Shaping a minibinder for a Phaeobacter redox disulfide domain protein

The target, a hybrid cluster protein-associated redox disulfide domain protein from Phaeobacter, or possibly one domain of it: MPPPKLDDPDLPLDILMTTWPETVRVFMDHDMLCVGCMVSPFHSVSEACAEYHLDEEVFRAALADAVELARQNRG

The starting minibinder, 71 residues long: PSMSPEEFRSYKRFLKTILRVMKEEADDDKEAIEYVIQLLEENEDSDDDYEVVERAEEVIEKFMEKRRKRQ

Predicted structure:
Amino acid sequence: MPPPKLDDPDLPLDILMTTWPETVRVFMDHDMLCVGCMVSPFHSVSEACAEYHLDEEVFRAALADAVELARQNRG
Amino acid sequence: PSMSPEEFRSYKRFLKTILRVMKEEADDDKEAIEYVIQLLEENEDSDDDYEVVERAEEVIEKFMEKRRKRQ
């Protein structure tokens, strides 16, 4: 089984956020974690971006930046 | 009941992940967040702990309201 990849188009959000907890802040910054408006843990990034009318490429870049920053802080 | 038992356990895990990140960012909510994480951990195997889930959601909502006001 290959490890999860951040850019996997089918990765569920619960796995994405569990694997890279640093991405949770990106979702908070886009107000996607409020009760009543919370993204589904079973959706993909693509589905979340469609629901919130976000540019998927831009949003994925924000996720990648958060992961890279976290990597630098460890190293 | 909108969720299967499997979905409900996954949702609790999802809430716990979010709360752990919020705890790292929190200043005056940290104790309330930690308490609700502890409740989720103690009830990890339960399929009917709706009160714990509601409390976790309430803590998340209050944190997000406070976070928006800081902006």
């Amino acid at each position: 089984m290959p490890p999860p990849k951040l850019d996997d188009p089918d990765l569920p959000l619960d796995i994405l956020m569990t694997t890279w907890p640093e991405t949770v802040r990106v979702f908070m910054d886009h107000d996607m974690l409020c009760v009543g408006c919370m993204v589904s843990p079973f959706h993909s990034v693509s589905e979340a971006c469609a629901e919130y009318h976000l540019d998927e490429e831009v949003f994925r870049a924000a996720l990648a930046d958060a992961v890279e920053l976290a990597r630098q802080n460890r190293g | 009941p909108s969720m299967s038992p499997e979905e409900f356990r996954s949702y609790k895990r999802f809430l716990k992940t979010i709360l752990r990140v919020m705890k790292e960012e929190a200043d005056d909510d940290k104790e309330a967040i930690e308490y609700v994480i502890q409740l989720l951990e103690e009830n990890e195997d339960s399929d009917d702990d709706y009160e714990v889930v509601e409390r976790a959601e309430e803590v998340i909502e209050k944190f997000m309201e406070k976070r928006r006001k800081r902006q």

The site on the target has a nonpolar floor that includes Met17, Pro21, Val24, Met28 and Leu33, extended by the loop residues Val35, Met38, Pro41 and Phe42. Around it lie the charges of Asp14, Arg25, Asp29 and Asp31. The binder meets this surface with its first and third helices. All the structures and binding outcomes here are computed, not measured.

1. Is the Val21Tyr and Met64Ile variant a weaker or stronger partner for the target? Weaker, the prediction says. On helix 1, Tyr21 trades target Pro21 for Met28, while Ile64 on helix 3 adds target Leu33. The salt bridge from binder Glu25 to target Arg25 disappears. Perhaps the bulky ring displaces it, though either change could be responsible. The starting design remains the running best.

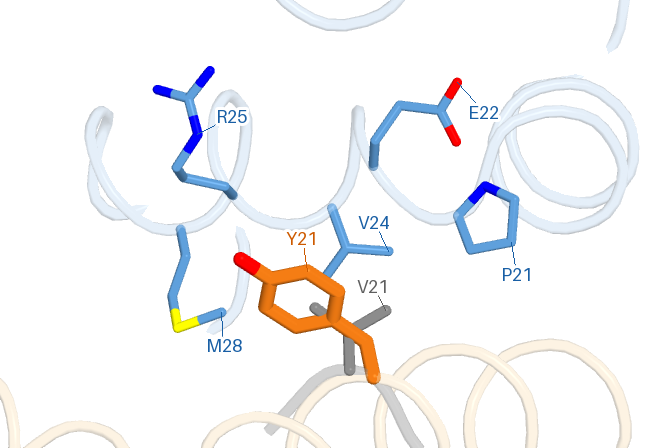
Val21Tyr beside target Pro21, Val24, Arg25 and Met28, with the old side chain gray, the new one orange and the target's residues blue. Here and below, any dashes link polar atoms that lie close in one sampled model; the text goes by what most predictions agree on, which may be fewer bonds.

2. Is Glu7Gln something I'd regret ordering, binding-wise? Not really; predicted binding is about the same, and we keep the starting design. Both side chains lean from helix 1 against target Phe42, a contact that seems not to need a charge.

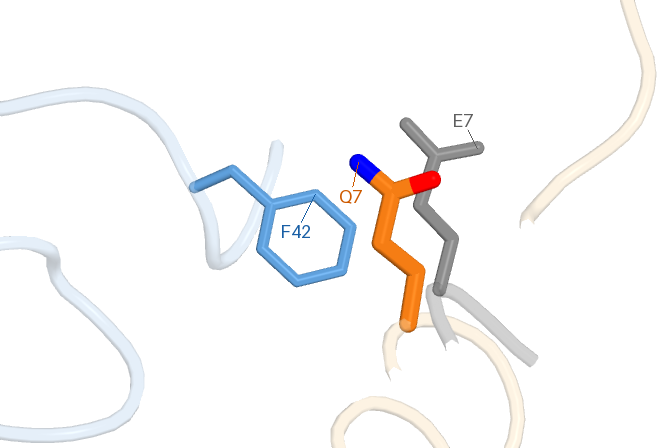
Glu7Gln beside target Phe42.

3. Can you tell me whether Glu24Asp with Arg67Trp loses or gains affinity relative to the running best? Neither, as modelled, so neither change stays. Asp24 gives up a faint brush with target Arg25. On helix 3, Trp67 replaces the salt bridge to target Asp29 with a hydrogen bond, stays against Met28 and reaches Arg25. Those contacts may make up for the lost charge pair.

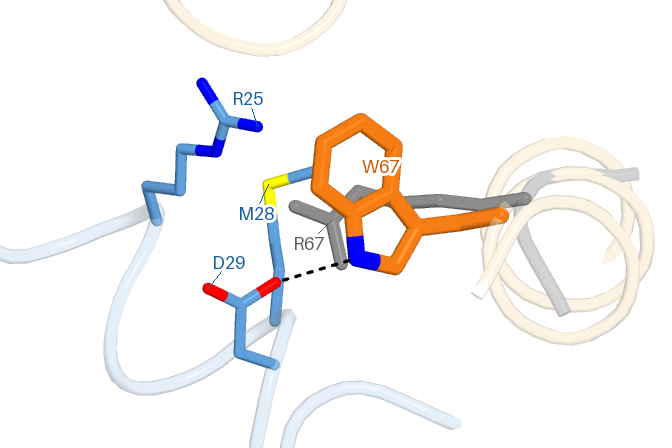
Arg67Trp with target Arg25, Met28 and Asp29.

4. Do Glu25Gln and Arg67Lys make a weaker or stronger partner? Weaker, by prediction, and both are dropped. Neutral Gln25 cannot form the salt bridge to target Arg25. Lys67 still pairs with target Asp29 but no longer rests on Met28 as arginine does. Both changes look conservative, yet each removes an interaction, and we cannot separate their costs.

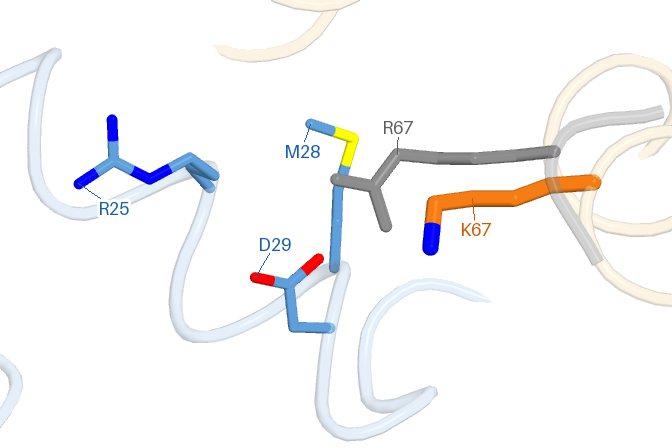
Arg67Lys with target Arg25, Met28 and Asp29.

5. Would I regret ordering Glu7Val with Glu25Pro? Probably; computed binding gets worse, so we leave them behind. Val7 keeps the contact with target Phe42, but Pro25 loses the salt bridge to target Arg25. Proline also lacks the backbone hydrogen that a helix uses to hold itself together, so it may unsettle helix 1.

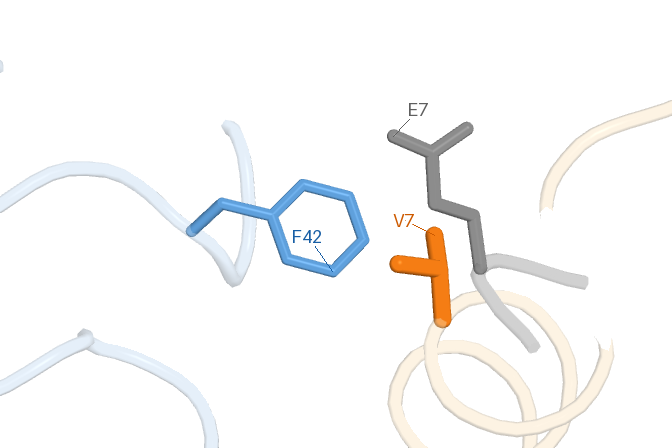
Glu7Val next to target Phe42.

6. Who can tell me whether Phe14Leu loses or gains affinity? It gains predicted affinity by a large margin and becomes the running best. In the middle of helix 1, leucine keeps the ring's contacts with target Asp14, Met17 and Pro41 but releases Met38. Elsewhere, binder Met3 meets target Phe42, and binder Thr17 settles against target Thr18 and Pro21. Binder Ser10, Leu15 and Phe63 come away from target Phe42, Met38 and Met28, respectively. My inference is that a smaller nonpolar side chain lets the whole helix seat better.

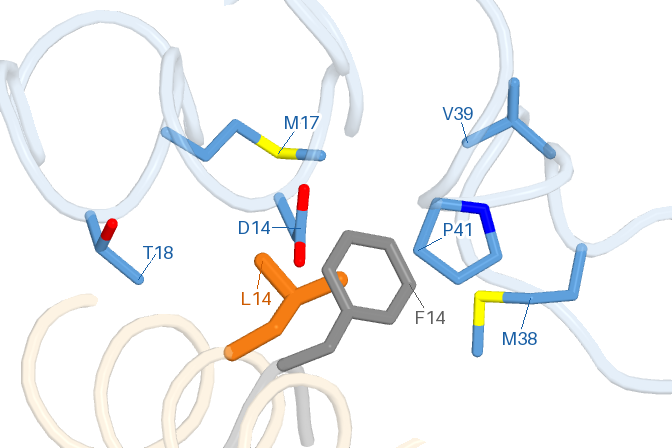
Phe14Leu among target Asp14, Met17, Met38 and Pro41.

7. With Ile18Val and Glu25His, is the binder weaker or stronger? Weaker, the calculation suggests, and neither is kept. Val18 touches target Val24 and Leu33 just as isoleucine does, whereas His25 makes no lasting contact. Once more a setback accompanies the loss of the bridge to target Arg25, although the smaller valine may also fill its space less well.

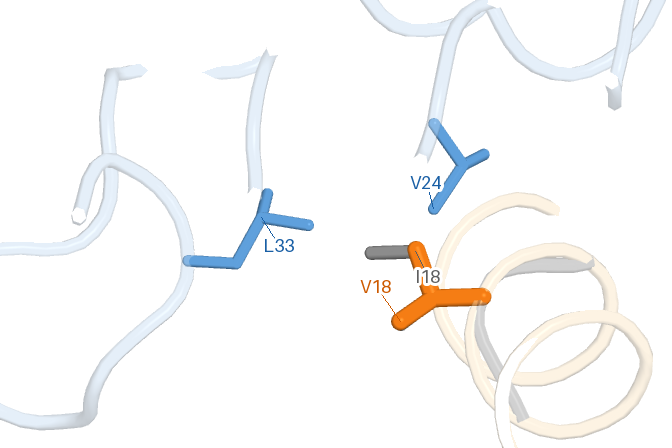
Ile18Val with target Val24 and Leu33.

8. Are Glu7Gln and Leu14Met changes I'd regret ordering? No, they improve predicted binding, and both enter the running best. Gln7 stays on target Phe42, Met14 keeps target Asp14, Met17 and Pro41, and binder Ile18 now reaches target Met17. Since Glu7Gln alone makes little difference in round 2, flexible, unbranched methionine is the likelier cause, though that earlier comparison has phenylalanine at binder position 14.

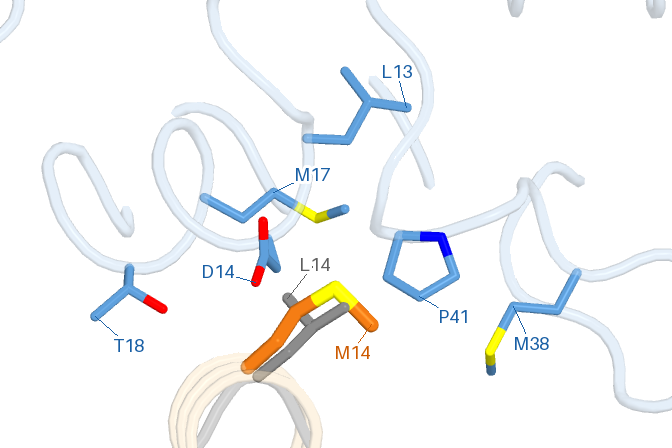
Leu14Met among target Asp14, Met17, Met38 and Pro41.

9. Could you tell me whether Tyr35Glu loses or gains affinity? Neither is predicted, and the running best stands. This position is on helix 2, where neither the ring nor the acid keeps any hold on the target.

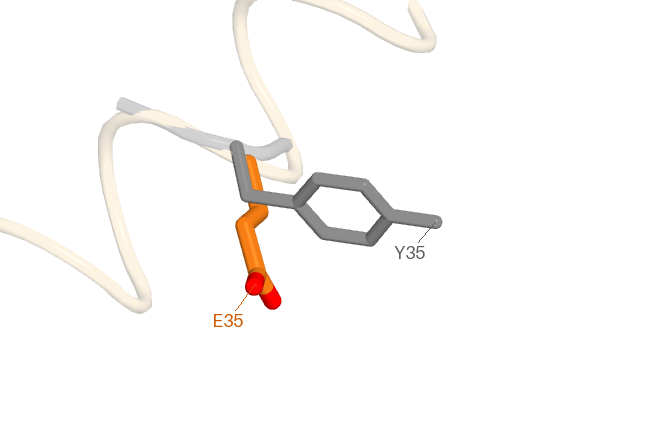
Tyr35Glu, with no target residue near enough to draw.

10. Is the Glu31Pro and Arg55Ile variant a weaker or stronger partner? Apparently neither, as computed, so it is set aside. Binder positions 31 on helix 2 and 55 on helix 3 make no lasting target contact before or after, which may be why even proline passes here.

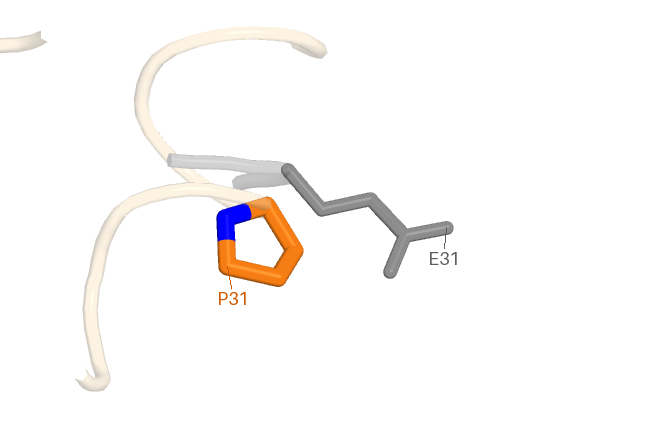
Glu31Pro, with no target residue in drawing range.

11. Would I be sorry to have ordered Glu61Asp? Not really; expected binding hardly moves, and Glu61 stays. From helix 3, either acid touches target Val35 and hydrogen bonds to its backbone, so the shorter reach seems sufficient.

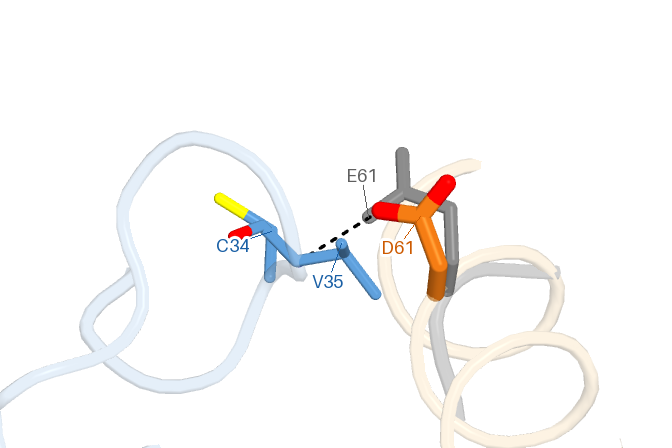
Glu61Asp beside target Cys34 and Val35.

12. Tell me, do Tyr11His and Met64Phe lose or gain affinity? They lose predicted affinity and are discarded. On helix 1, His11 leaves target Pro41 and only grazes Asp14. Phe64 keeps target Met28 and Leu33 and adds Asp31, while binder Ile60 picks up target Val35. The cost could lie in uncovering the proline or in placing a rigid ring beside an acid.

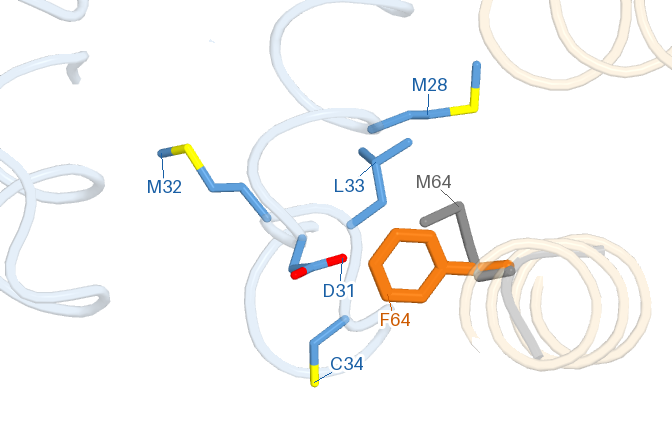
Met64Phe with target Met28, Asp31 and Leu33.

13. Do Met3Ala and Arg67Glu give a weaker or stronger partner? Far weaker, by prediction, so we keep neither. Ala3, in the binder's opening loop, no longer reaches target Phe42. Arg67 sits near the like charge of target Arg25, and Glu67 turns that into a salt bridge. But it surrenders the bridge to target Asp29, along with the contact and backbone hydrogen bond to Met28, and binder Arg68 leaves target Asp31. The new charge pair seems poor compensation for these combined losses.

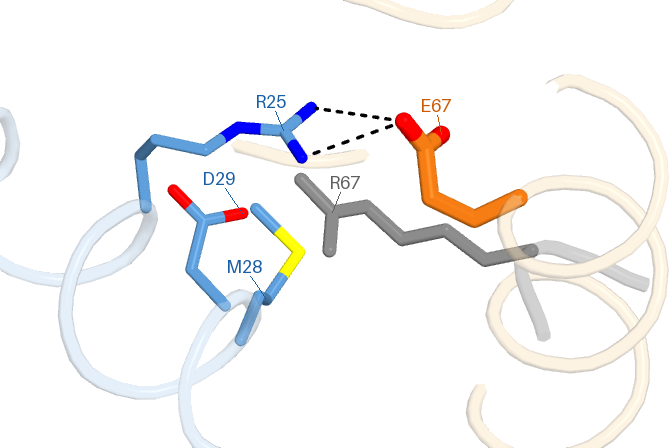
Arg67Glu with target Arg25, Met28 and Asp29.

14. Is Tyr11Lys with Glu61Arg an order I'd regret? Not really; modelled binding is much the same, and the running best holds. Lys11 still lies against target Pro41, presumably using its hydrocarbon stem. Arg61 keeps touching target Val35 without the backbone hydrogen bond, and binder Leu15 and Ile60 gain target Met38. Small gains and losses may cancel.

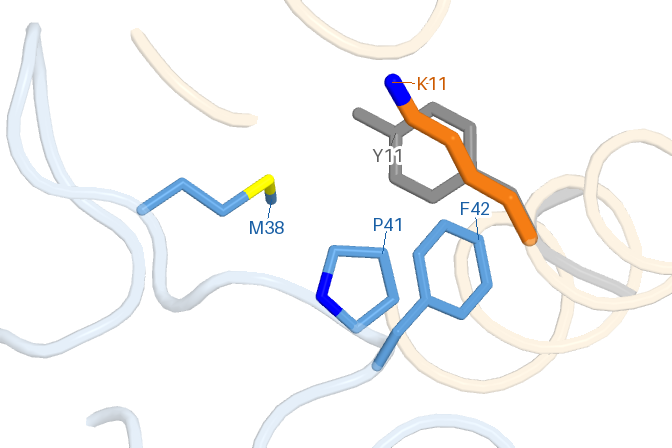
Tyr11Lys near target Met38, Pro41 and Phe42.

15. Can anyone say whether Arg55Ile alone loses or gains affinity? Neither, in the prediction, so Arg55 remains. As in round 10, this helix 3 position does not engage the target with either side chain.

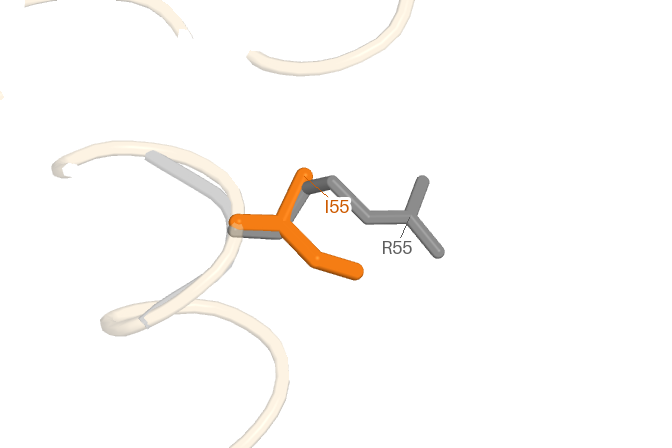
Arg55Ile, with no target residue close enough to show.

16. Is the Gln7Met variant a weaker or stronger partner? Neither, as calculated, and Gln7 stays. Methionine rests on target Phe42 just as glutamate, valine and glutamine do, suggesting an undemanding contact.

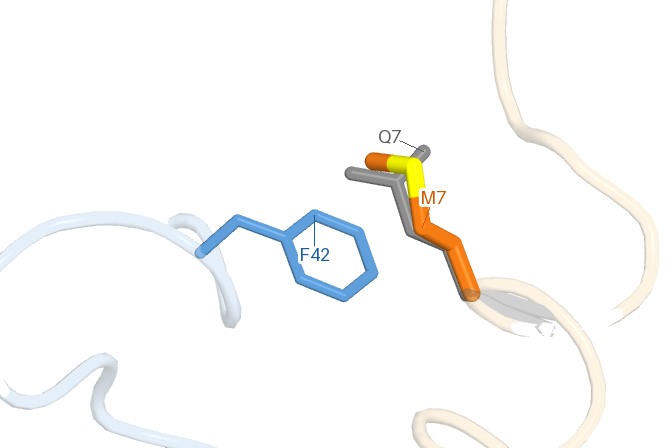
Gln7Met beside target Phe42.

17. Would I regret ordering Leu15Ile? Not really; predicted binding is essentially unchanged, and we keep leucine. Although binder position 15 adjoins Met14 on helix 1, neither isomer holds a steady contact with the target in this design.

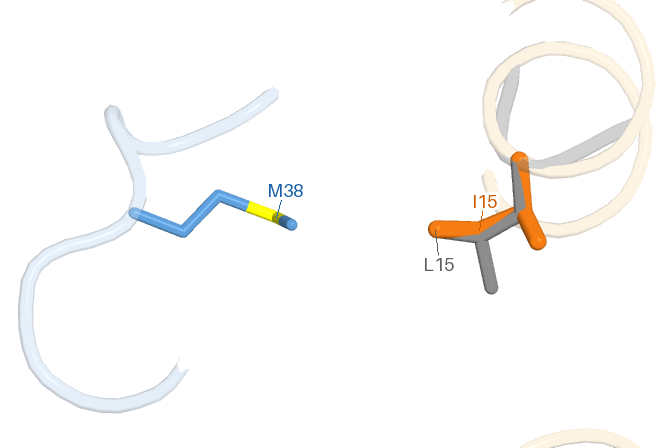
Leu15Ile near target Met38.

18. Would you say Glu61Ala loses or gains affinity? Neither gain nor loss is computed, so the running best stands. Alanine still touches target Val35, but its side chain cannot make the hydrogen bond to that residue's backbone. This single change suggests that the bond contributes little.

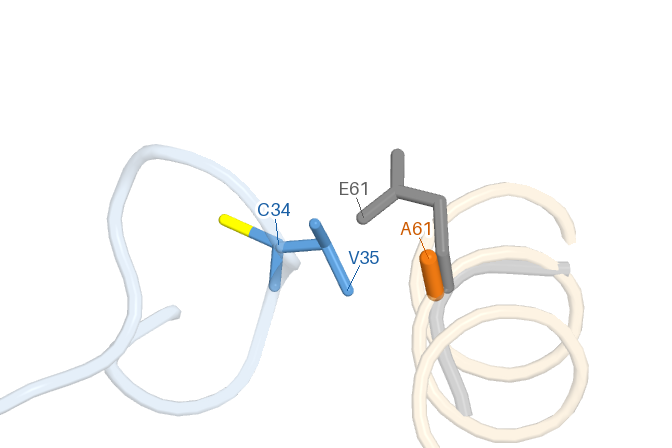
Glu61Ala beside target Cys34 and Val35.

19. Do Met3Trp and Met14Asn make a weaker or stronger partner? Far weaker, the prediction says, and both are dropped. Trp3 maintains the contact with target Phe42, but Asn14 loses target Met17 and Pro41, retaining only Asp14. I suspect the short, polar amide suits this largely nonpolar spot badly, though tryptophan may share the blame.

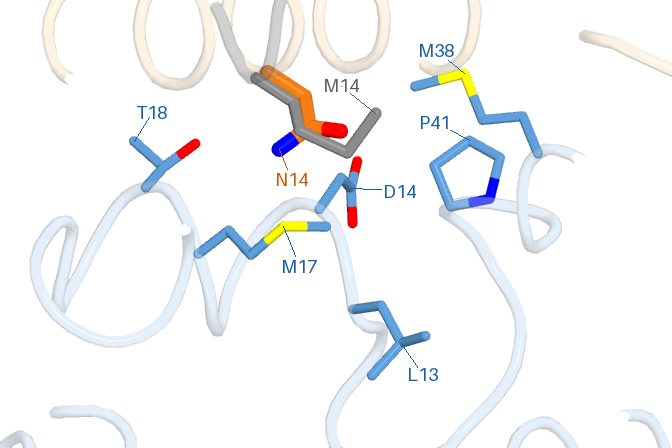
Met14Asn among target Asp14, Met17, Met38 and Pro41.

The best design overall comes from round 8 and carries Glu7Gln and Phe14Met relative to the start: PSMSPEQFRSYKRMLKTILRVMKEEADDDKEAIEYVIQLLEENEDSDDDYEVVERAEEVIEKFMEKRRKRQ

It is predicted to bind far better than the starting design, and its interface is modelled with confidence.

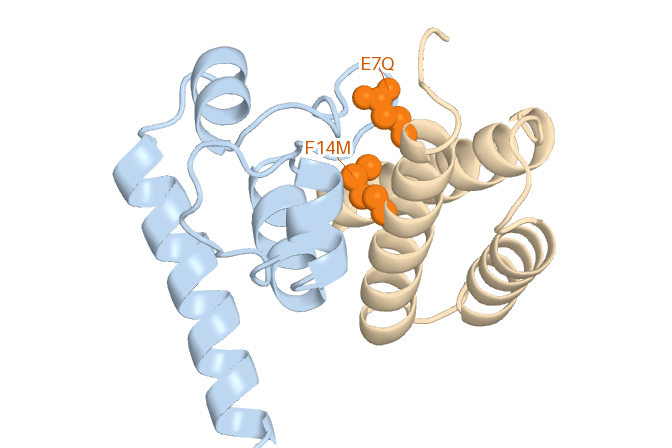
The whole final complex, with the target pale blue, the binder pale orange and the side chains that differ from the start as orange spheres.

So what does this target want from a binder? The predictions favor a medium-sized nonpolar side chain at binder position 14, against target Asp14, Met17 and Pro41. Leucine does far better there than phenylalanine, and methionine probably better still. Binder Thr17, Ile18, Val21, Met22 and Met64 cover the neighboring floor, while binder Met3 and Tyr11 meet target Phe42 and Pro41, respectively.

At the rim, the predictions favor binder Glu25 opposite target Arg25, and a side chain at binder position 67, such as arginine, that engages both target Met28 and Asp29. They caution against removing the acid at binder position 25, or placing an acid at 67, a short polar residue at 14, histidine at 11, or aromatic rings at 21 and 64, though all of this evidence comes from paired changes. Binder positions 7 and 61 appear tolerant, and the changes tried at 15, 31, 35 and 55 leave predicted binding about where it is.